Client: The target is hydrogenase maturation factor HypA from the PVC group.
Target sequence: MHELSLMNNLLTDAIAAANGAPLRALKVRVGPLSGVVIESLQFAFDALTPGTPAEGARLDIEETAPLFHCPHCQTSYTTPVGNYQCPACLATDGELRGGCELDLISIEVPDHV
Starting antibody Fv, numbered sequentially along each chain: VH: QVQLVQSGAEVKKPGASVKVSCKASGYTFDYYFIHWVRQAPGQGLEWMGYINPYNGYTKYAQNFQDRVTMTRDTSISTAYMELSRLRSDDTAVYYCARNDYRKQSVNLPYYWGQGTTVTVSS VL: DIVMSQSPSSLSASVGDRVTITCKSSQSLFHLLLQKYLLAWYQQKPGKSPKLLIYWASTRESGVPDRFSGSGSGTDFTLTISSLQPEDFATYYCQQTLSGATFGQGTKLEIK

Modelled complex:
């Protein structure tokens, strides 16, 4: 499963960043144009965390929106997924500037002793 | 140093319940899972389940799912295991144990309490 | 629950012997993220709590003599003691650490 491999990479980075502490939560940014199915990403998280320092951790997902640059109007715009037209000139050849994210944003570990 | 000190021996009749305590010291109590493992006389180790003291989350072995309850009181760094509807074959030593994240597993009991003997007889 | 089966249930041997204890799980113990087999071995002497010998199927715990070795993959695992010492007569348990912490039934190692 594609999301299994992606989550494996995210969790590997998160566990390394936790540097020996247990992981309480993981925050990930996901764009609508990333090709990632959120439900499948959650399923992969639930499958990979047992047996690791991340067992029982919470996955927090921050969803972004598509961001385009219109080369004709020289403006940035965002639209609902499925409507890529520039709202000023209706052109459909906008340059993609955001919405493809799959990023580890932060981790939560226990308070200091 | 990590230390787990369990409550004293108990004698119970069939049908009763027992609650064993496990007081932790020498570490931050809610960082680590507490496992409960029992051992009947002359028999092997039997994993009963764990609790995550941080949030109270539990996982129980199938054979104990309907009779065991694991809880904790973080204010006194103490975990509890309660076993209900006792039978004579529940006679055993009951251990609590803490994991060690250096082995990258919450499911590896590493530091053990001294054990609590529970005897169930009519 | 993952079921763990040990063989043999008991074993008689002499000081200096090589012994082998086997352990079989009801499913693979390989963890994709950790890239390890989540299988541990414990030694327990009468009246004492268990002592960790081996984790990740083959990694020896600190302070454990190198006559103890673990091997195996998938569902089949082996603990080997290459030259028995008097202090090695004990009961040995395998344990999976992938989902919960279920133990094998134990192998009692006795002096012949």
């Amino acid at each position: 499963m594609h999301e299994l491999s992606l989550m494996n990479n995210l969790l590997t980075d998160a566990i390394a960043a936790a540097n020996g502490a247990p992981l309480r939560a993981l925050k990930v940014r996901v764009g609508p144009l990333s090709g990632v199915v959120i439900e499948s990403l959650q399923f992969a998280f639930d499958a990979l965390t047992p047996g690791t320092p991340a067992e029982g951790a919470r996955l927090d997902i921050e969803e972004t929106a598509p961001l385009f640059h219109c080369p004709h109007c020289q403006t940035s715009y965002t639209t609902p997924v499925g409507n890529y037209q520039c709202p000023a000139c209706l052109a459909t050849d906008g340059e993609l500037r955001g919405g493809c994210e799959l990023d580890l944003i932060s981790i939560e570990v226990p308070d200091h002793v | 140093q990590v230390q787990l000190v369990q409550s004293g021996a108990e004698v119970k009749k069939p049908g009763a319940s027992v609650k064993v305590s496990c007081k932790a010291s020498g570490y931050t109590f809610d960082y680590y899972f507490i496992h409960w493992v029992r051992q009947a006389p002359g028999q092997g180790l039997e994993w009963m389940g764990y609790i995550n003291p941080y949030n109270g989350y539990t996982k129980y072995a199938q054979n104990f799912q309907d009779r065991v309850t694991m809880t904790r009181d973080t204010s006194i760094s103490t975990a509890y295991m309660e076993l209900s509807r006792l039978r004579s074959d529940d006679t055993a030593v009951y251990y609590c144990a803490r994991n060690d994240y250096r082995k990258q597993s919450v499911n590896l009991p590493y530091y053990w309490g001294q054990g609590t003997t529970v005897t169930v007889s009519s | 629950d993952i079921v763990m089966s040990q063989s043999p249930s008991s074993l008689s041997a002499s000081v200096g012997d090589r012994v082998t204890i086997t352990c079989k799980s009801s499913q693979s113990l390989f963890h994709l993220l950790l890239q390890k087999y989540l299988l541990a071995w414990y030694q327990q002497k009468p009246g004492k709590s268990p002592k960790l010998l081996i984790y990740w199927a083959s990694t020896r715990e600190s302070g454990v003599p190198d006559r103890f070795s673990g091997s195996g993959s998938g569902t089949d695992f082996t603990l080997t003691i290459s030259s028995l010492q008097p202090e090695d007569f004990a009961t040995y348990y395998c344990q999976q650490t992938l989902s919960g912490a279920t133990f094998g039934q134990g192998t009692k190692l006795e002096i012949k």

Consultant: All structures and binding effects here are computed predictions, untested by experiment.

Client: The first round pairs heavy-chain V106R with light-chain L33D. Val106 rests against HypA's Glu55, and Leu33 against its helical residues Leu11 and Ile15. What happens?

Consultant: It ranks far worse than the starting design, which remains the baseline. No reliable binding pose emerges, but a charge beside those hydrophobic residues is plausibly costly.

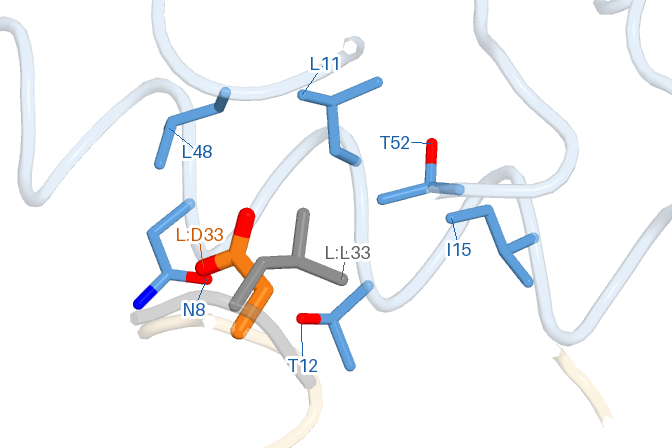
Light-chain L33D, overlaid on the earlier pose, has the old side chain gray, the new orange, and HypA's Asn8, Leu11, Ile15 and Leu48 blue. In every panel, a dashed line is a polar contact in that particular model; the description keeps to bonds found in a majority of the models.

Client: What about heavy-chain Q104W/N107Q, in CDR-H3? Gln104 contacts HypA's Pro53, and Asn107 hydrogen-bonds to its Glu55.

Consultant: Predicted binding is weaker, so the baseline stays. The pose is uncertain. Tryptophan may crowd the target's loop, or the longer glutamine may misplace its amide.

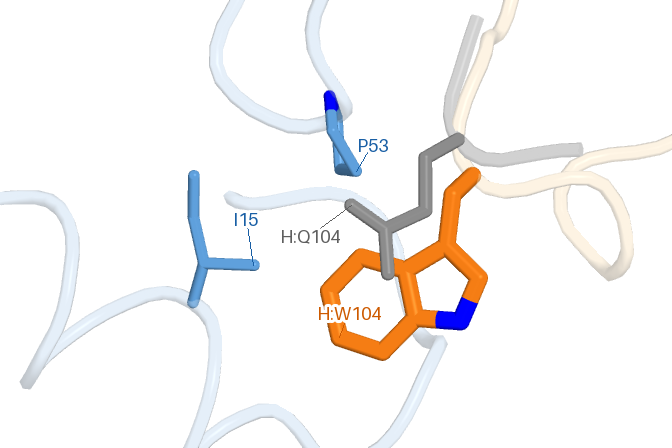
Heavy-chain Q104W is shown with HypA's Ile15 and Pro53.

Client: And heavy-chain D30R/N107P? Asp30 has a backbone hydrogen bond with HypA's Arg24, and Asn107 bonds to its Glu55.

Consultant: That ranks far worse and is dropped. Without a dependable pose, I can only infer that arginine repels Arg24, or that proline, lacking a hydrogen-bond donor, abandons Glu55.

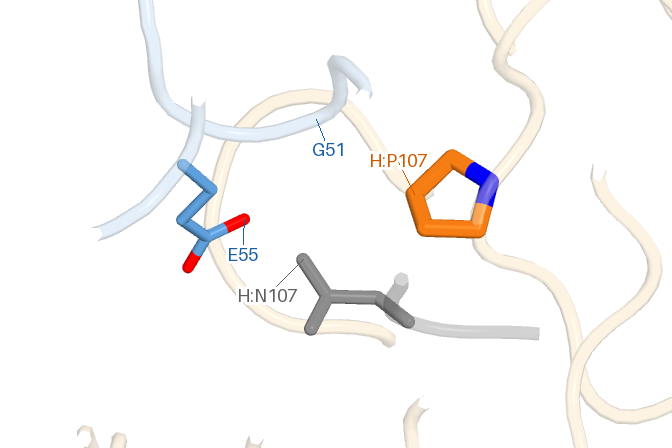
Heavy-chain N107P appears with HypA's Gly51 and Glu55.

Client: Next come heavy-chain Y54K and light-chain L33F. Tyr54 lies against HypA's Arg24, and Leu33 against its Leu11 and Ile15.

Consultant: The pair is predicted to bind far more weakly and is set aside. Its placement is unclear. Lysine would bring positive charge toward Arg24, while phenylalanine may be too bulky against the helix.

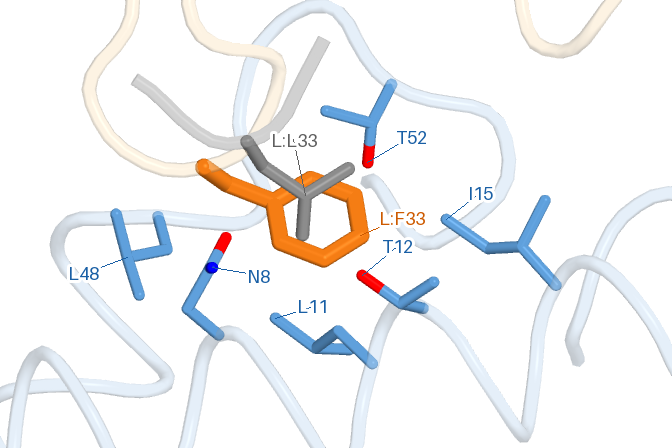
Light-chain L33F is drawn with HypA's Asn8, Leu11, Ile15 and Leu48.

Client: How does heavy-chain T28W with light-chain H31S fare? Thr28 touches HypA's Val113. His31 contacts the target's Thr52 and hydrogen-bonds to the backbone of its Leu48 and Pro50.

Consultant: It ranks better and becomes the baseline. Trp28 lies against HypA's His112. Ser31 only grazes Thr52, which light-chain Leu33 now contacts. The broad indole ring and the extra leucine packing may outweigh the lost hydrogen bonds, though neither substitution is isolated.

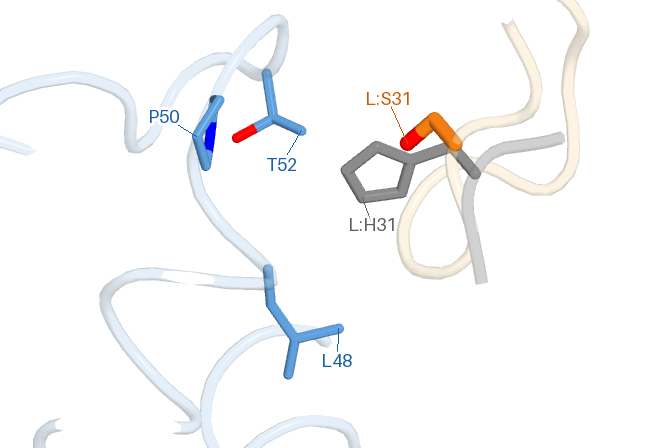
Light-chain H31S is shown with HypA's Leu48, Pro50 and Thr52.

Client: Then heavy-chain Y54W with light-chain L98S? Tyr54 contacts HypA's Arg24 and here hydrogen-bonds to its Glu108. Leu98, in CDR-L3, bonds backbone to backbone with the target's Gly51.

Consultant: This design is predicted to bind more tightly, so both carry forward. Trp54 keeps the Arg24 contact without the Glu108 bond, and Ser98 just brushes HypA's Pro50 and Gly51. A larger ring may suit arginine, but the contacts don't clearly explain the gain.

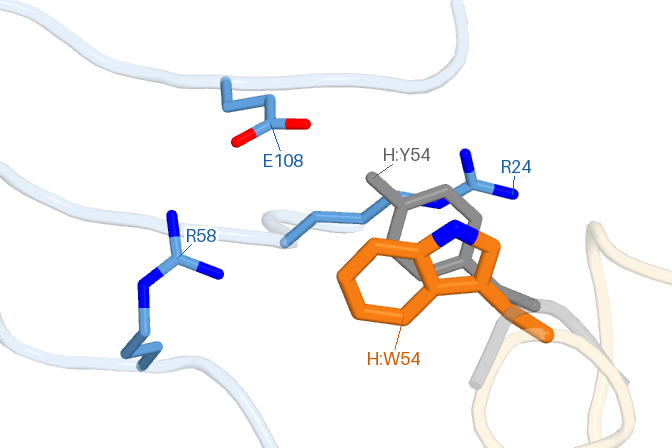
Heavy-chain Y54W appears with HypA's Arg24, Arg58 and Glu108.

Client: What of heavy-chain Y31F/Y50G/V106Y? Tyr31 contacts HypA's Pro22, Pro110 and His112. Tyr50 and Val106 both touch its Glu55, with Tyr50 adding a hydrogen bond.

Consultant: The baseline holds, as this ranks far worse. No trustworthy pose results. Glycine cannot replace tyrosine's hydroxyl, and a ring at 106 may crowd Glu55, so disruption there is plausible.

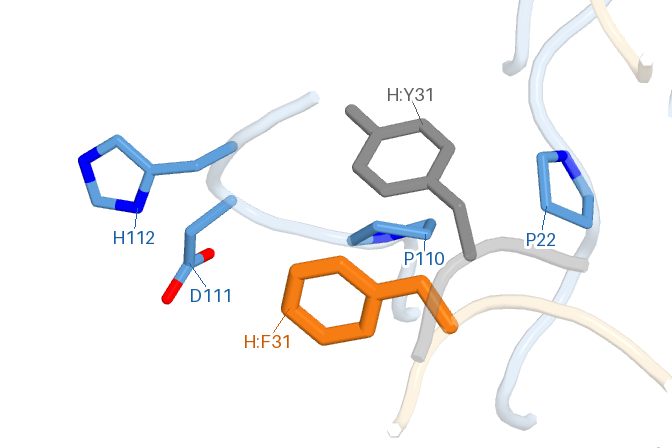
Heavy-chain Y31F is drawn with HypA's Pro22, Pro110, Asp111 and His112.

Client: And heavy-chain W28S/S105D? Trp28 rests on HypA's His112, while Ser105 scarcely reaches its Gly51.

Consultant: Modelled binding is far weaker, and neither is kept. Ser28 contacts HypA's Val113 instead, Asp105 remains marginal, and heavy-chain Asp30 loses a hydrogen bond to His112. Releasing that histidine may be the cost, although the new charge could contribute.

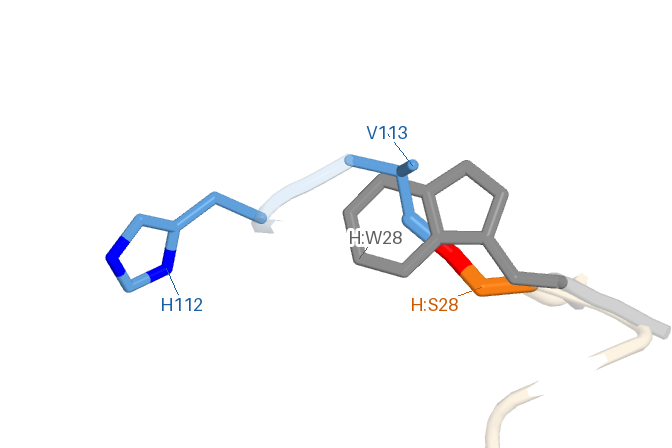
Heavy-chain W28S is shown with HypA's His112 and Val113.

Client: How about heavy-chain D30N/Y31R, in CDR-H1? Asp30 has a salt bridge and backbone hydrogen bond with HypA's Arg24, plus that His112 bond. Tyr31 touches the target's Pro22, Pro110 and His112.

Consultant: It ranks worse and is discarded. Asn30 merely skims HypA's Pro110 and Val113. Arg31 hydrogen-bonds to the target's Gly20 backbone and contacts its Ala21 and Pro22, probably too little to replace the aspartate's interactions.

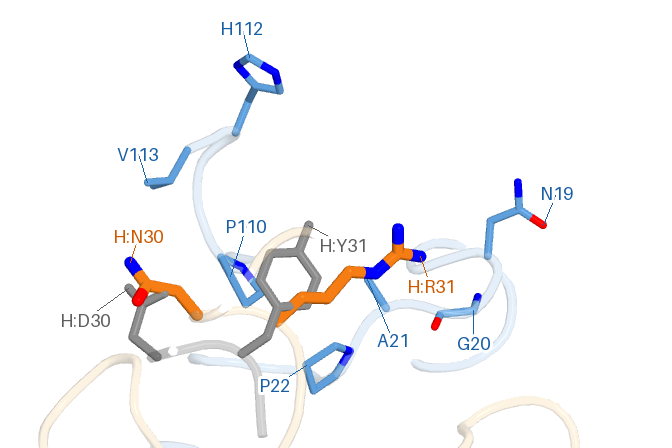
Heavy-chain D30N/Y31R appears with HypA's Gly20, Ala21, Pro22, Pro110, His112 and Val113.

Client: This round combines heavy-chain W54Y with light-chain Y37N. Trp54 lies against HypA's Arg24, and Tyr37 has no consistent target contact.

Consultant: It is predicted to bind more weakly, leaving the baseline unchanged. Tyr54 still meets Arg24, and Asn37 makes no lasting contact either, so the contacts leave the decline unexplained.

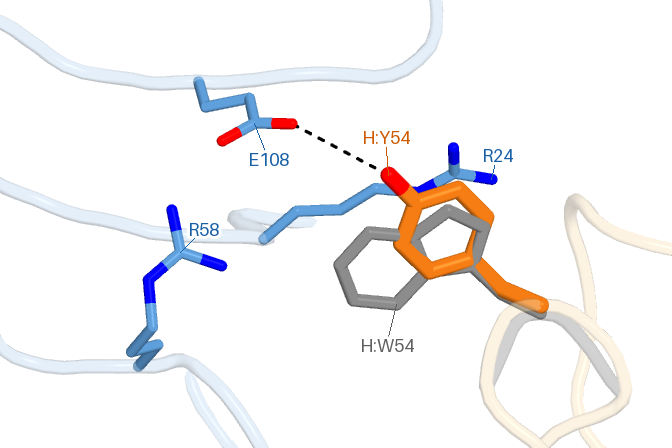
Heavy-chain W54Y is drawn with HypA's Arg24, Arg58 and Glu108.

Client: And heavy-chain Y31D/F33Y/W54Y? Tyr31 contacts HypA's Pro22, Pro110 and His112, Phe33 grazes its Glu55, and Trp54 meets its Arg24.

Consultant: Together they rank better and form the new baseline. Asp31 keeps both proline contacts, forms a salt bridge with Arg24 and hydrogen-bonds to His112, while heavy-chain Asp30 loses its hydrogen bonds to those two residues. Tyr33 bonds to the Glu55 backbone, Tyr54 stays against Arg24, and light-chain Leu34 gains contact with HypA's Pro53. The added carboxylate and hydroxyl likely help, but their shares cannot be separated.

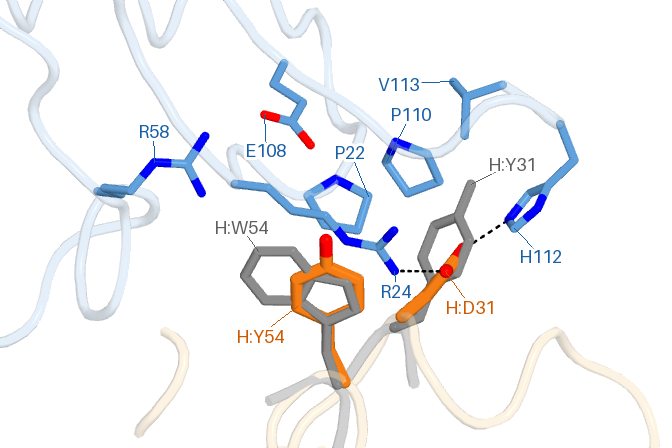
Heavy-chain Y31D/W54Y is shown with HypA's Pro22, Arg24, Glu108, Pro110 and His112.

Client: What does light-chain L34Y/S98T do? Leu34 sits against HypA's Thr52 and Pro53. In this baseline, Ser98 bonds backbone to backbone with the target's Gly51.

Consultant: It ranks far worse and is not retained. Tyr34 keeps only Thr52, and Thr98 hardly reaches Gly51. Heavy-chain Tyr101 picks up Pro53, but heavy-chain Tyr33 and Asn107 lose their bonds to HypA's Glu55, and light-chain Leu38 leaves Gly51. The added bulk may shift how both chains sit on this loop.

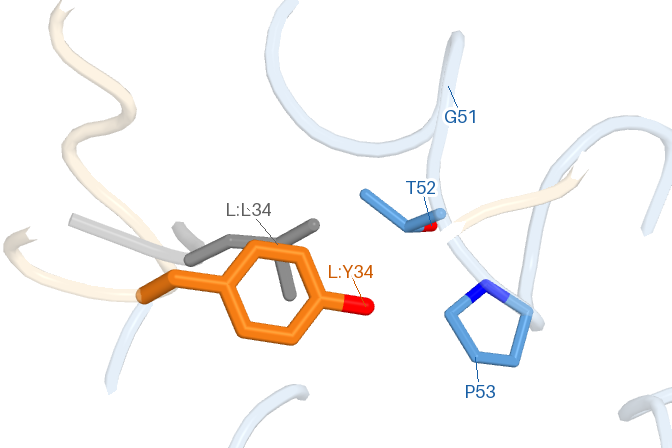
Light-chain L34Y appears with HypA's Gly51, Thr52 and Pro53.

Client: Take heavy-chain Y54R/N107Q with light-chain S98P. Tyr54 touches HypA's Arg24, Asn107 bonds to its Glu55, and Ser98 to its Gly51.

Consultant: Predicted binding is far weaker, so the baseline stands. Arg54 lies against the similarly charged Arg24, and Gln107 touches Glu55 without bonding. Pro98, which has no backbone NH, only brushes HypA's Pro50. Heavy-chain Asp31 also loses the target's Pro22, and light-chain Leu33 its Asn8. Repulsion and missing hydrogen bonds could each contribute.

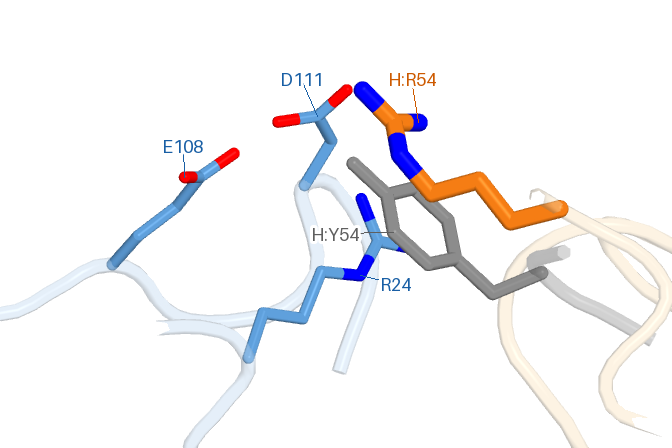
Heavy-chain Y54R is drawn with HypA's Arg24, Glu108 and Asp111.

Client: And heavy-chain Y33R with light-chain L32N? Tyr33 bonds to HypA's Glu55 backbone, and Leu32 rests against its Leu48.

Consultant: This pair ranks far worse and is dropped. Arg33 preserves the bond, but Asn32 only skims HypA's Asn8 and Leu48, and heavy-chain Asp31 loses the target's Pro22. Reduced hydrophobic packing is a likely cause, though arginine may share the blame.

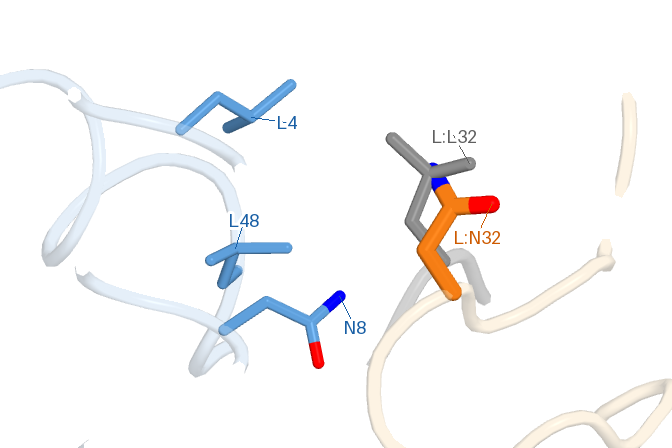
Light-chain L32N is shown with HypA's Leu4, Asn8 and Leu48.

Client: Which design ranks best overall?

Consultant: The one carrying heavy-chain T28W/Y31D/F33Y and light-chain H31S/L98S, which is predicted to bind far more tightly than the start.
Its sequence: VH: QVQLVQSGAEVKKPGASVKVSCKASGYWFDDYYIHWVRQAPGQGLEWMGYINPYNGYTKYAQNFQDRVTMTRDTSISTAYMELSRLRSDDTAVYYCARNDYRKQSVNLPYYWGQGTTVTVSS VL: DIVMSQSPSSLSASVGDRVTITCKSSQSLFSLLLQKYLLAWYQQKPGKSPKLLIYWASTRESGVPDRFSGSGSGTDFTLTISSLQPEDFATYYCQQTSSGATFGQGTKLEIK

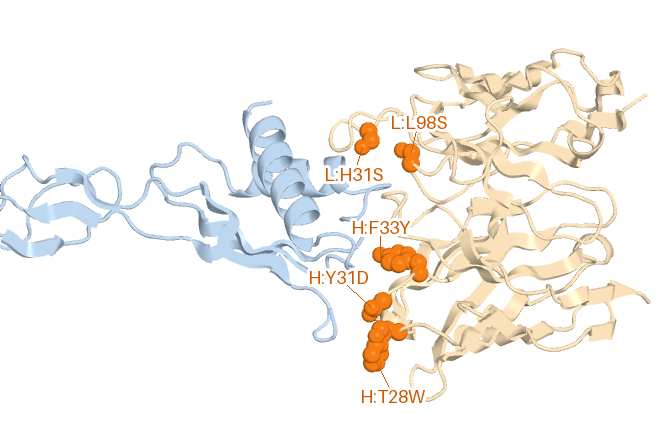
The whole final complex shows HypA pale blue, the antibody pale orange, and side chains that differ from the start as orange spheres.

Client: So what does this target want from a binder?

Consultant: Around HypA's Pro22, Arg24 and His112, the predictions favor an acid accompanied by aromatic rings: heavy-chain Asp31 with Trp28, Tyr101, and tyrosine or tryptophan at 54. At the target's Glu55, they favor hydrogen-bond donors, heavy-chain Tyr33, Tyr50 and Asn107, beside a compact Val106.

They also favor light-chain leucines: Leu32 and Leu33 against HypA's helical Leu48, Leu11 and Ile15, and Leu34 and Leu38 along its Gly51 to Pro53 loop, where light-chain Ser98 adds a backbone bond.

Since substitutions always come in combination, the warnings are inferences: avoid positive charge facing HypA's Arg24, polar or aromatic replacements for light-chain leucines 32 to 34, and changes that disturb the hydrogen bonds to the target's Glu55.